The starting design was a 90-residue helical minibinder against a CENP-V/GFA domain-containing protein from Tilletia, whose sequence here may represent a single domain.

Target sequence: MPLLGSCLCKAVQVQVADDVLPLKFAQCFCQNCATSHSAPGCIVAGMLTKFVTITGPTTEYCDLETDSGKAVKRAFCPTCGTPIRSWPEIHPEVTALRGGLFARSSAAEDTAQKRGHDFVFSAPVEEMYTERRERQFPWLAAQSGAKQWARKGDY

Starting binder: GEEEEEVEALSDEELMEKLQKKKEKFEKFKEKIAENGGELDEEIKEEMERLLESVRDILKIGVKRGDDNKALNKLVQPMAQLIIILFDNV

Structure prediction before any mutation:
Amino acid sequence: MPLLGSCLCKAVQVQVADDVLPLKFAQCFCQNCATSHSAPGCIVAGMLTKFVTITGPTTEYCDLETDSGKAVKRAFCPTCGTPIRSWPEIHPEVTALRGGLFARSSAAEDTAQKRGHDFVFSAPVEEMYTERRERQFPWLAAQSGAKQWARKGDY
Amino acid sequence: GEEEEEVEALSDEELMEKLQKKKEKFEKFKEKIAENGGELDEEIKEEMERLLESVRDILKIGVKRGDDNKALNKLVQPMAQLIIILFDNV
Repeated sequence: MPLLGSCLCKAVQVQVADDVLPLKFAQCFCQNCATSHSAPGCIVAGMLTKFVTITGPTTEYCDLETDSGKAVKRAFCPTCGTPIRSWPEIHPEVTALRGGLFARSSAAEDTAQKRGHDFVFSAPVEEMYTERRERQFPWLAAQSGAKQWARKGDY
Repeated sequence: GEEEEEVEALSDEELMEKLQKKKEKFEKFKEKIAENGGELDEEIKEEMERLLESVRDILKIGVKRGDDNKALNKLVQPMAQLIIILFDNV
């Protein structure tokens, strides 16, 4: 069964193919993630772009302010601002899908009785920019069991 | 280009061998960053850029062929996650 997600206003719908389920999450604490999500870390799932189908209007931002200077493309809903995915410009075949899209499981009308089956987020297996987390969000603990990438970063 | 033509000429078995070697290089590089406390000095940044560039054509072709080859598809999928983890500020 494919996994369904949506933006806040539901104009953007996403469908994740069974091939990449269950999702494995990473949590990123870089400044760009904190700014774009207004949160102390964003939850992402890396996958091949061909396994995610996105319908509805999106707007792209080409972000050149990265620690390497290489562009990251960021897609979001132009109506509600929900981040959808990001990807390296040089590797469009991969996608960092934003985990928030699944926060309130979207069911087709004929499956409405599944409202009691909330999507359960697995614990992130990787945490990135953890020195940045320690500097700016010192009240947050490291996720035990997740590999820690101690980067400060400037973005 | 010449690299893309060379990769397209590979059999599925040869492509899988090359992808497996690249995956191993990504895993070793990931460990190198961890041993350095997760920090990217200039030498490590240059090595990362070379590694990410080196897989462009082979990954592109591997993804296409993976539609018809399950074993190849299983090898390519974890490469996506490795790239996302290693690429800056994704």

All structures and binding effects were calculated rather than determined experimentally. The binder's fourth helix lay across the target's strands, placing Ala80, Ile83, Ile84 and Ile85 on a largely nonpolar surface that included target Met47, Val94, Ala96 and Trp149. Its third helix ran past target Lys50, His91 and Glu93, while its C-terminal tail hydrogen-bonded to target Arg74, Ser86 and Arg98. Each design below mutated the parent, meaning the best binder up to that point.

Design 1 changed aspartate 88 to glutamine. This tail aspartate had hydrogen-bonded to target Ser68 and formed a salt bridge with Arg151, but lay near the target's negatively charged Asp67. The variant's predicted grip was about the same, and the parent was retained. Glutamine rested against target Tyr129 and Arg151, so relief from charge repulsion may have been offset by the lost polar bonds.

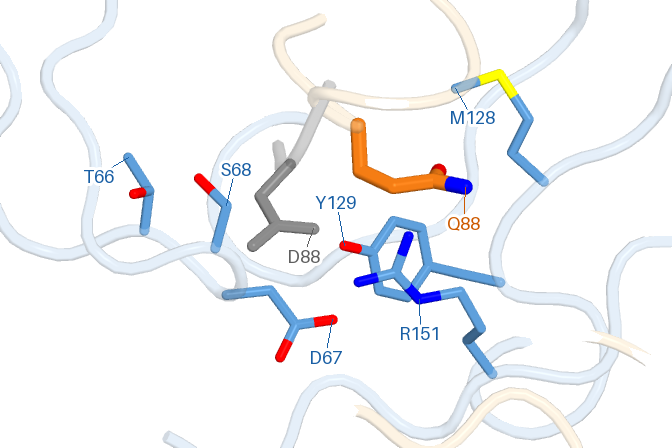
Aspartate 88 to glutamine near target Asp67, Ser68, Tyr129 and Arg151, with the old side chain gray, the new one orange and target residues blue. Only one of the repeated predictions is pictured each time, with dashes for its possible hydrogen bonds; the text counts only contacts that most of the models share.

Design 2 changed the same aspartate 88 to glycine, removing the side chain that met target Asp67, Ser68 and Arg151. The predicted binding outlook was positive, and this design became the parent. Glycine only grazed the target, but the backbones of binder Leu86 and Gly38 gained hydrogen bonds to target Arg151 and Lys152, respectively. Since glutamine had also removed the charge without benefit, glycine's small size or flexibility probably helped the tail settle.

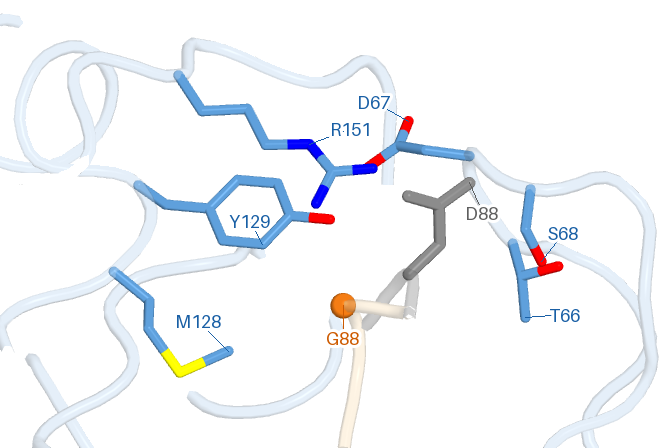
Aspartate 88 to glycine near target Asp67, Ser68, Tyr129 and Arg151.

Design 3 combined arginine 56 to threonine, leucine 59 to valine and alanine 80 to phenylalanine. Arg56 had contacted target Ile90 and His91, Leu59 had touched Glu93, and Ala80 had sat against Met47, Leu48 and Val94. Introducing these mutations sharply lowered the predicted affinity, and they were discarded. Thr56 now met target Glu93, Val59 moved to Leu48, and Phe80 lost Met47. Shortened side chains on the third helix or crowding beneath the fourth could each have been responsible.

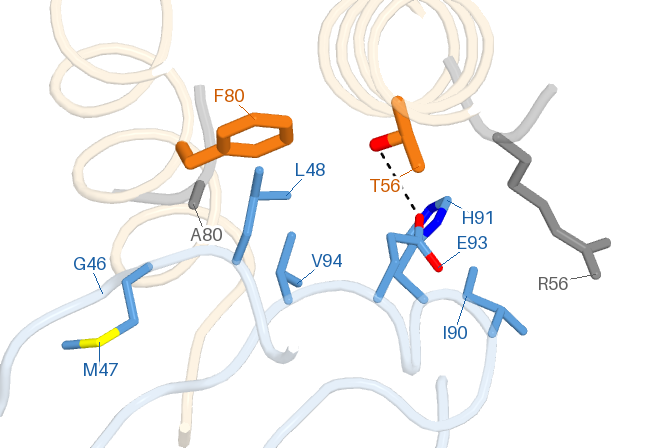
Alanine 80 to phenylalanine and arginine 56 to threonine, with target Met47, Leu48, Ile90, His91, Glu93 and Val94.

Design 4 changed the binder's aspartate 67 to tryptophan, at a third-helix position that had formed a salt bridge with target Lys50. The modelled grip was far looser, and the parent stood. Tryptophan found no stable partner, and contacts as distant as binder Leu40 with target Arg151 disappeared. The charge pair may therefore have helped position the whole binder.

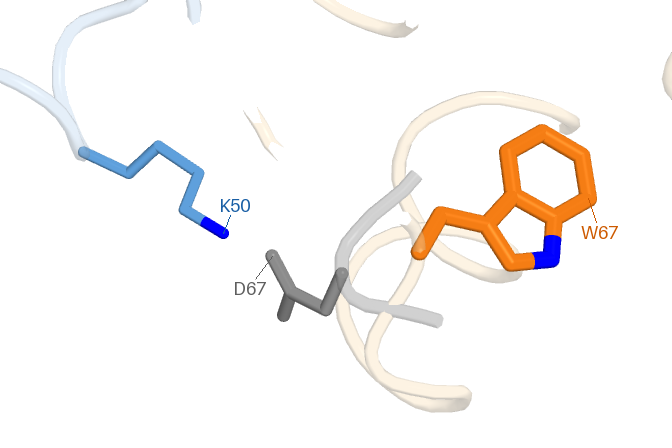
Binder aspartate 67 to tryptophan beside target Lys50.

Design 5 combined glutamate 39 to glutamine, lysine 45 to phenylalanine and valine 90 to histidine. Glu39 had touched target Lys152, Lys45 had grazed target Asp67, and the terminal Val90 had hydrogen-bonded through its backbone to Ser86 and Arg98. The computed outlook was negative, and the set was dropped. Gln39 and Phe45 kept their predecessors' neighbors, but His90 relocated toward target Cys28, Cys30 and Tyr129. Loss of the terminal anchor was a plausible cause, although it was not isolated.

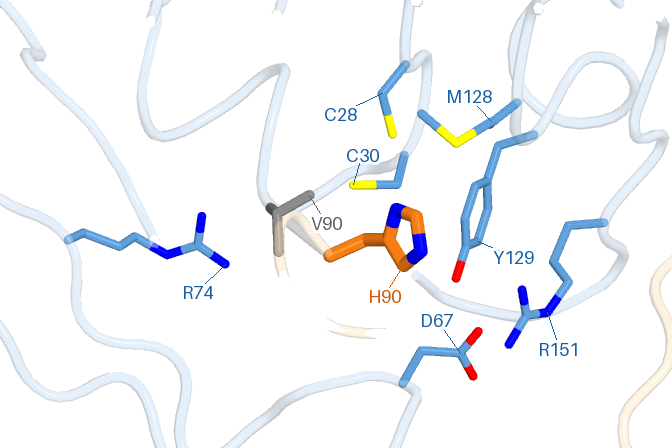
Valine 90 to histidine with target Cys28, Cys30, Asp67 and Tyr129.

Design 6 changed alanine 80 to glycine, deleting the methyl group that faced target Met47, Leu48 and Val94. This left the predicted affinity essentially unchanged, and the parent was kept. Glycine touched those residues only lightly, while binder Lys30 gained a salt bridge with target Glu126. Either the methyl contributed little or gains elsewhere compensated.

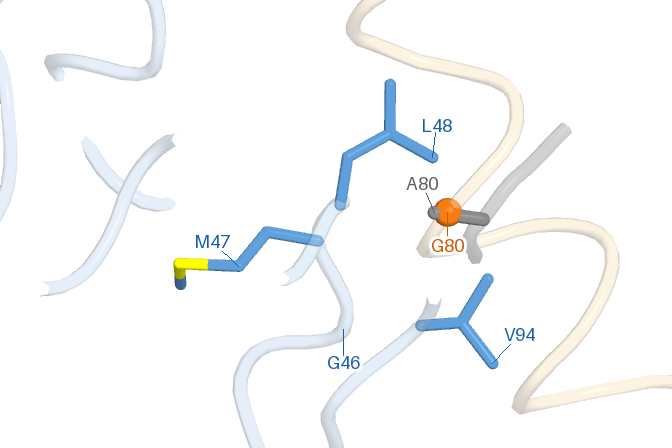
Alanine 80 to glycine facing target Gly46, Met47, Leu48 and Val94.

Design 7 paired leucine 59 to threonine with aspartate 67 to tyrosine, replacing the binder's contacts with target Glu93 and Lys50, respectively. The variant was predicted to hold the target much more loosely and was set aside. Thr59 shifted to target Leu48, and Tyr67 made no lasting contact. The resemblance to design 4 suggested that the broken salt bridge mattered, though threonine may have added to the loss.

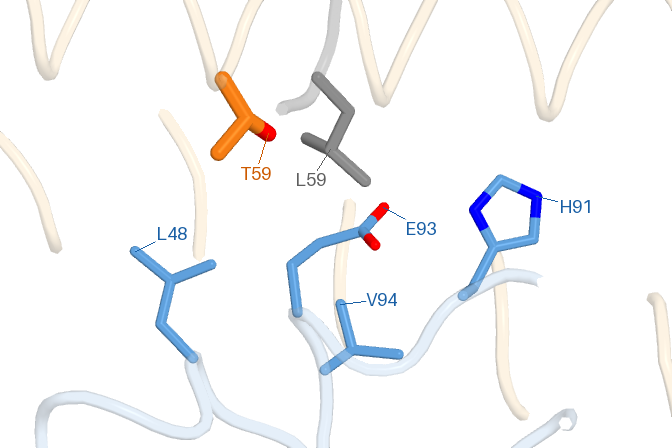
Leucine 59 to threonine among target Leu48, His91, Glu93 and Val94.

Design 8 paired alanine 80 to isoleucine with isoleucine 84 to alanine. Ala80 had met target Met47, Leu48 and Val94, and Ile84 had covered Gly46, Val94, Thr95 and Ala96. The predicted outlook was strongly negative, so the parent remained. Ile80 reached no new partners, while Ala84 made only glancing contact. Moving bulk one helical turn probably left a hydrophobic patch uncovered, and may also have crowded position 80.

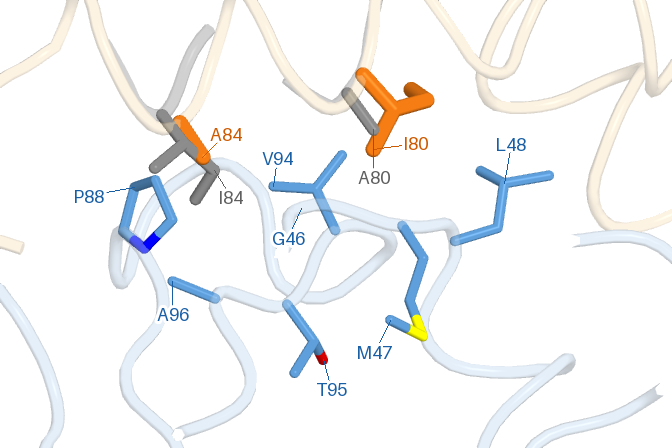
Alanine 80 to isoleucine and isoleucine 84 to alanine over target Gly46, Met47, Leu48, Val94, Thr95 and Ala96.

Design 9 paired lysine 30 to arginine with phenylalanine 87 to histidine. Lys30, on the second helix, had rested on target Trp149 near the like-charged Lys147, and Phe87 had touched target Ser68, Lys70, Val72, Pro88 and Ile90. The mutations raised the computed affinity and were both carried forward. Arg30 kept Trp149 and hydrogen-bonded to the backbone of target Gln148. His87 retained target Lys70 and Pro88, and binder Val90 gained contacts with Arg74, Ser86 and Trp87. Arginine's reach, or a smaller ring making room for the tail, could have explained the gain.

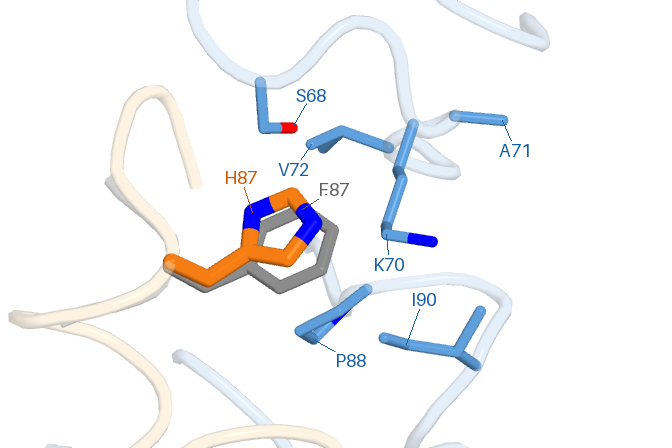
Phenylalanine 87 to histidine near target Ser68, Lys70, Val72, Pro88 and Ile90.

Design 10 changed isoleucine 85 to leucine, where the fourth helix met target Glu126, Met128 and Trp149. The modelled grip was neither tighter nor looser, and isoleucine was kept. Leucine held the same partners and added a backbone hydrogen bond to target Arg151. The site apparently accepted either branching pattern in a hydrophobic side chain of this size.

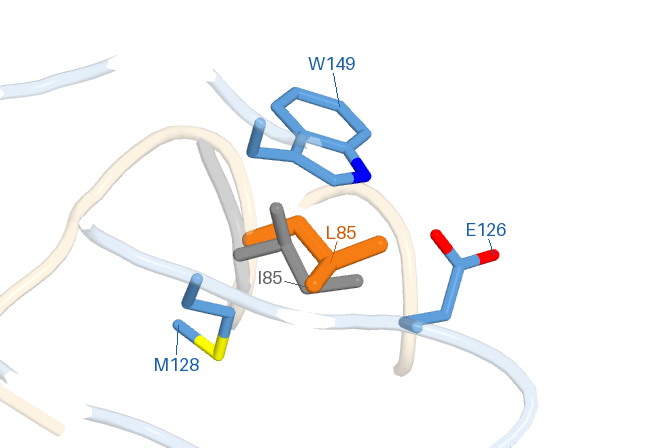
Isoleucine 85 to leucine against target Glu126, Met128 and Trp149.

Design 11 paired arginine 56 to glutamine with leucine 59 to glutamine, at positions that had touched target His91 and Glu93, respectively. The computed outlook was markedly negative, and neither was adopted. Gln56 merely brushed target Glu93, and Gln59 turned to Leu48. As in design 3, replacing both residues seemed to unseat the third helix, but their separate contributions remained unknown.

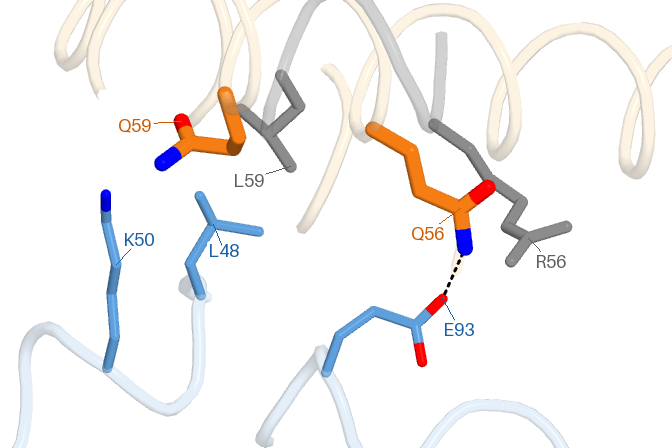
Leucine 59 and arginine 56 to glutamine near target Leu48, Lys50 and Glu93, with the old binder overlaid on the new pose.

Design 12 paired valine 55 to isoleucine with leucine 86 to aspartate. Val55 had grazed target His91, and the Leu86 backbone had hydrogen-bonded to Arg151. Introducing the pair greatly reduced the predicted affinity, and the parent stood. Ile55 had no steady target contact, and Asp86 touched target Tyr155 and formed a salt bridge with Lys152. However, the binder shifted, and its Gly38 lost the backbone bond to that lysine. The new charge pair may have come at the expense of the overall fit.

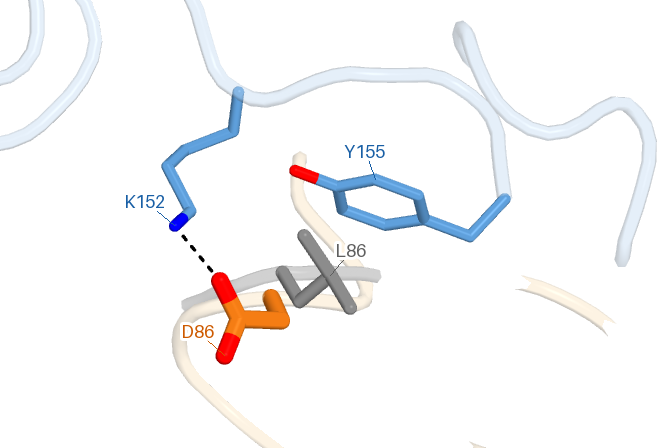
Leucine 86 to aspartate with target Lys152 and Tyr155.

Design 13 combined methionine 48 to arginine, glutamate 49 to valine and valine 76 to threonine. Met48 and Glu49 had only skimmed target Arg151 and Ser68, respectively, while Val76 had rested on target Leu48. The predicted grip was tighter, and this design became the parent. Arg48 hydrogen-bonded to the backbone of target Asp67 and lay against Ser68, despite the nearby positive charge of Arg151. Val49 remained peripheral, and Thr76 kept its partner. Arginine's new bond was a likely contributor, but no mutation was tested alone.

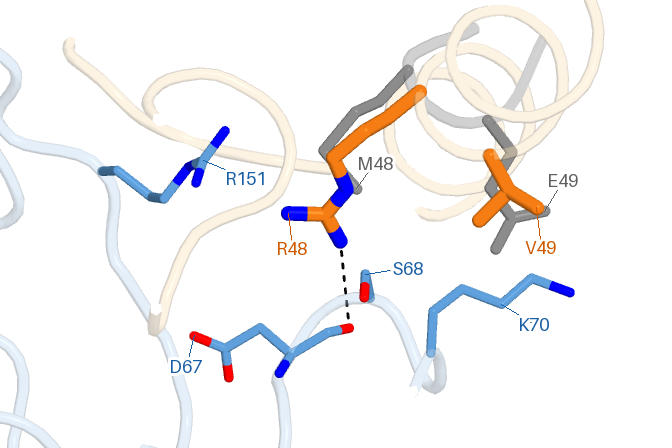
Methionine 48 to arginine and glutamate 49 to valine near target Asp67, Ser68, Lys70 and Arg151.

Design 14 changed the binder's aspartate 67 to glutamate, lengthening the side chain that paired with target Lys50. The modelled outlook was negative, and aspartate was retained. Glutamate preserved the charge but lost the salt bridge, making only faint contact with the lysine. The pairing thus appeared to depend on length as well as charge.

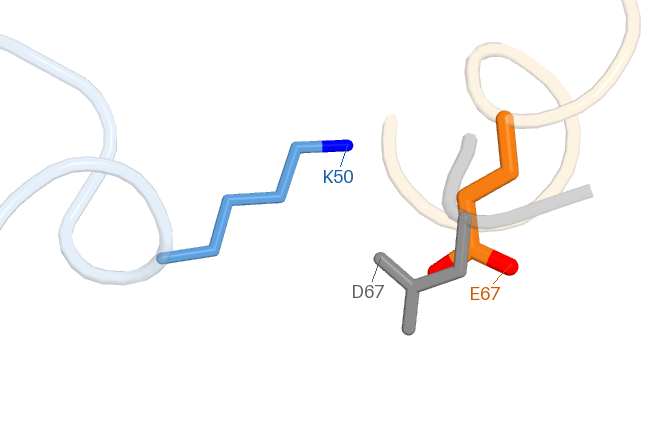
Binder aspartate 67 to glutamate beside target Lys50.

Design 15 combined glutamate 53 to lysine, leucine 59 to methionine and valine 90 to leucine. Glu53 had formed a salt bridge with target Lys70, Leu59 had touched Glu93, and Val90 had been anchored at Arg74, Ser86 and Arg98. These mutations left the predicted affinity about level and were not adopted. Lys53 faced a like charge, Met59 kept target Glu93, and Leu90 preserved the backbone bonds while adding contact with Val72. Extra packing may have balanced the lost salt bridge.

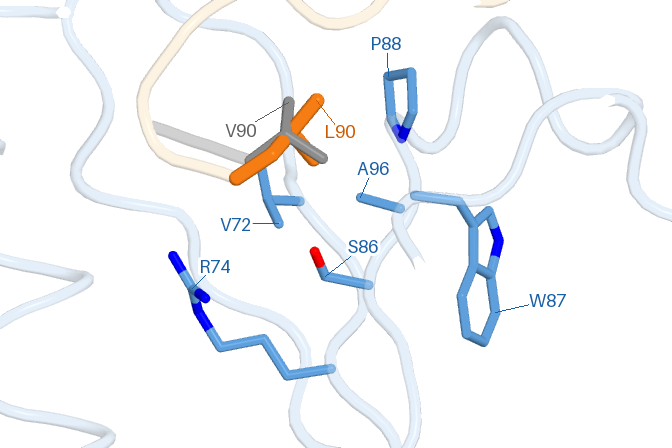
Valine 90 to leucine among target Val72, Arg74, Ser86, Trp87 and Pro88.

The best binder overall was design 13, which carried Arg30, Arg48, Val49, Thr76, His87 and Gly88. It was predicted to bind far better than the starting design, and its interface was modelled with confidence.

Final binder: GEEEEEVEALSDEELMEKLQKKKEKFEKFREKIAENGGELDEEIKEERVRLLESVRDILKIGVKRGDDNKALNKLTQPMAQLIIILHGNV

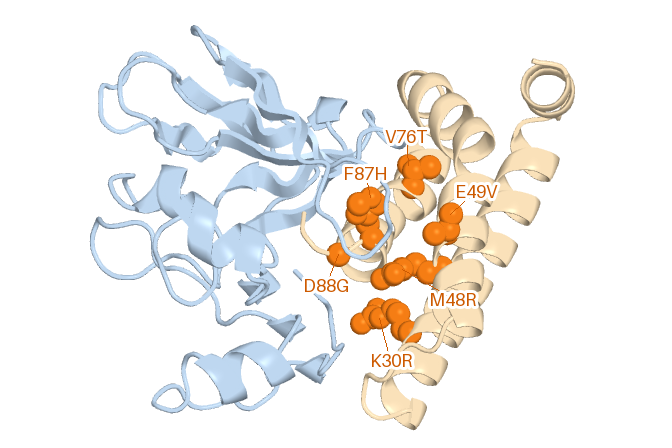
The final complex, with the target pale blue, the binder pale orange and side chains that differ from the start as orange spheres.

Overall, the predictions favored a hydrophobic fourth helix against the target's strands, with a small residue at binder position 80, isoleucine at 84, and isoleucine or leucine at 85. In the tail, they favored glycine at 88 and an aliphatic residue at 90 whose backbone could reach target Arg74, Ser86 and Arg98. The third helix fared best with aspartate at 67 facing target Lys50, Arg56 retained, and leucine or methionine at 59. Arginines at 30 and 48, histidine at 87, valine at 49 and threonine at 76 were favored, but only as members of combinations. The clearest change to avoid was replacing the binder's Asp67, even with glutamate. Bulk at 80, alanine at 84, aspartate at 86, histidine at 90, and shorter or polar residues at 59 also warranted caution, although each had appeared only alongside other mutations.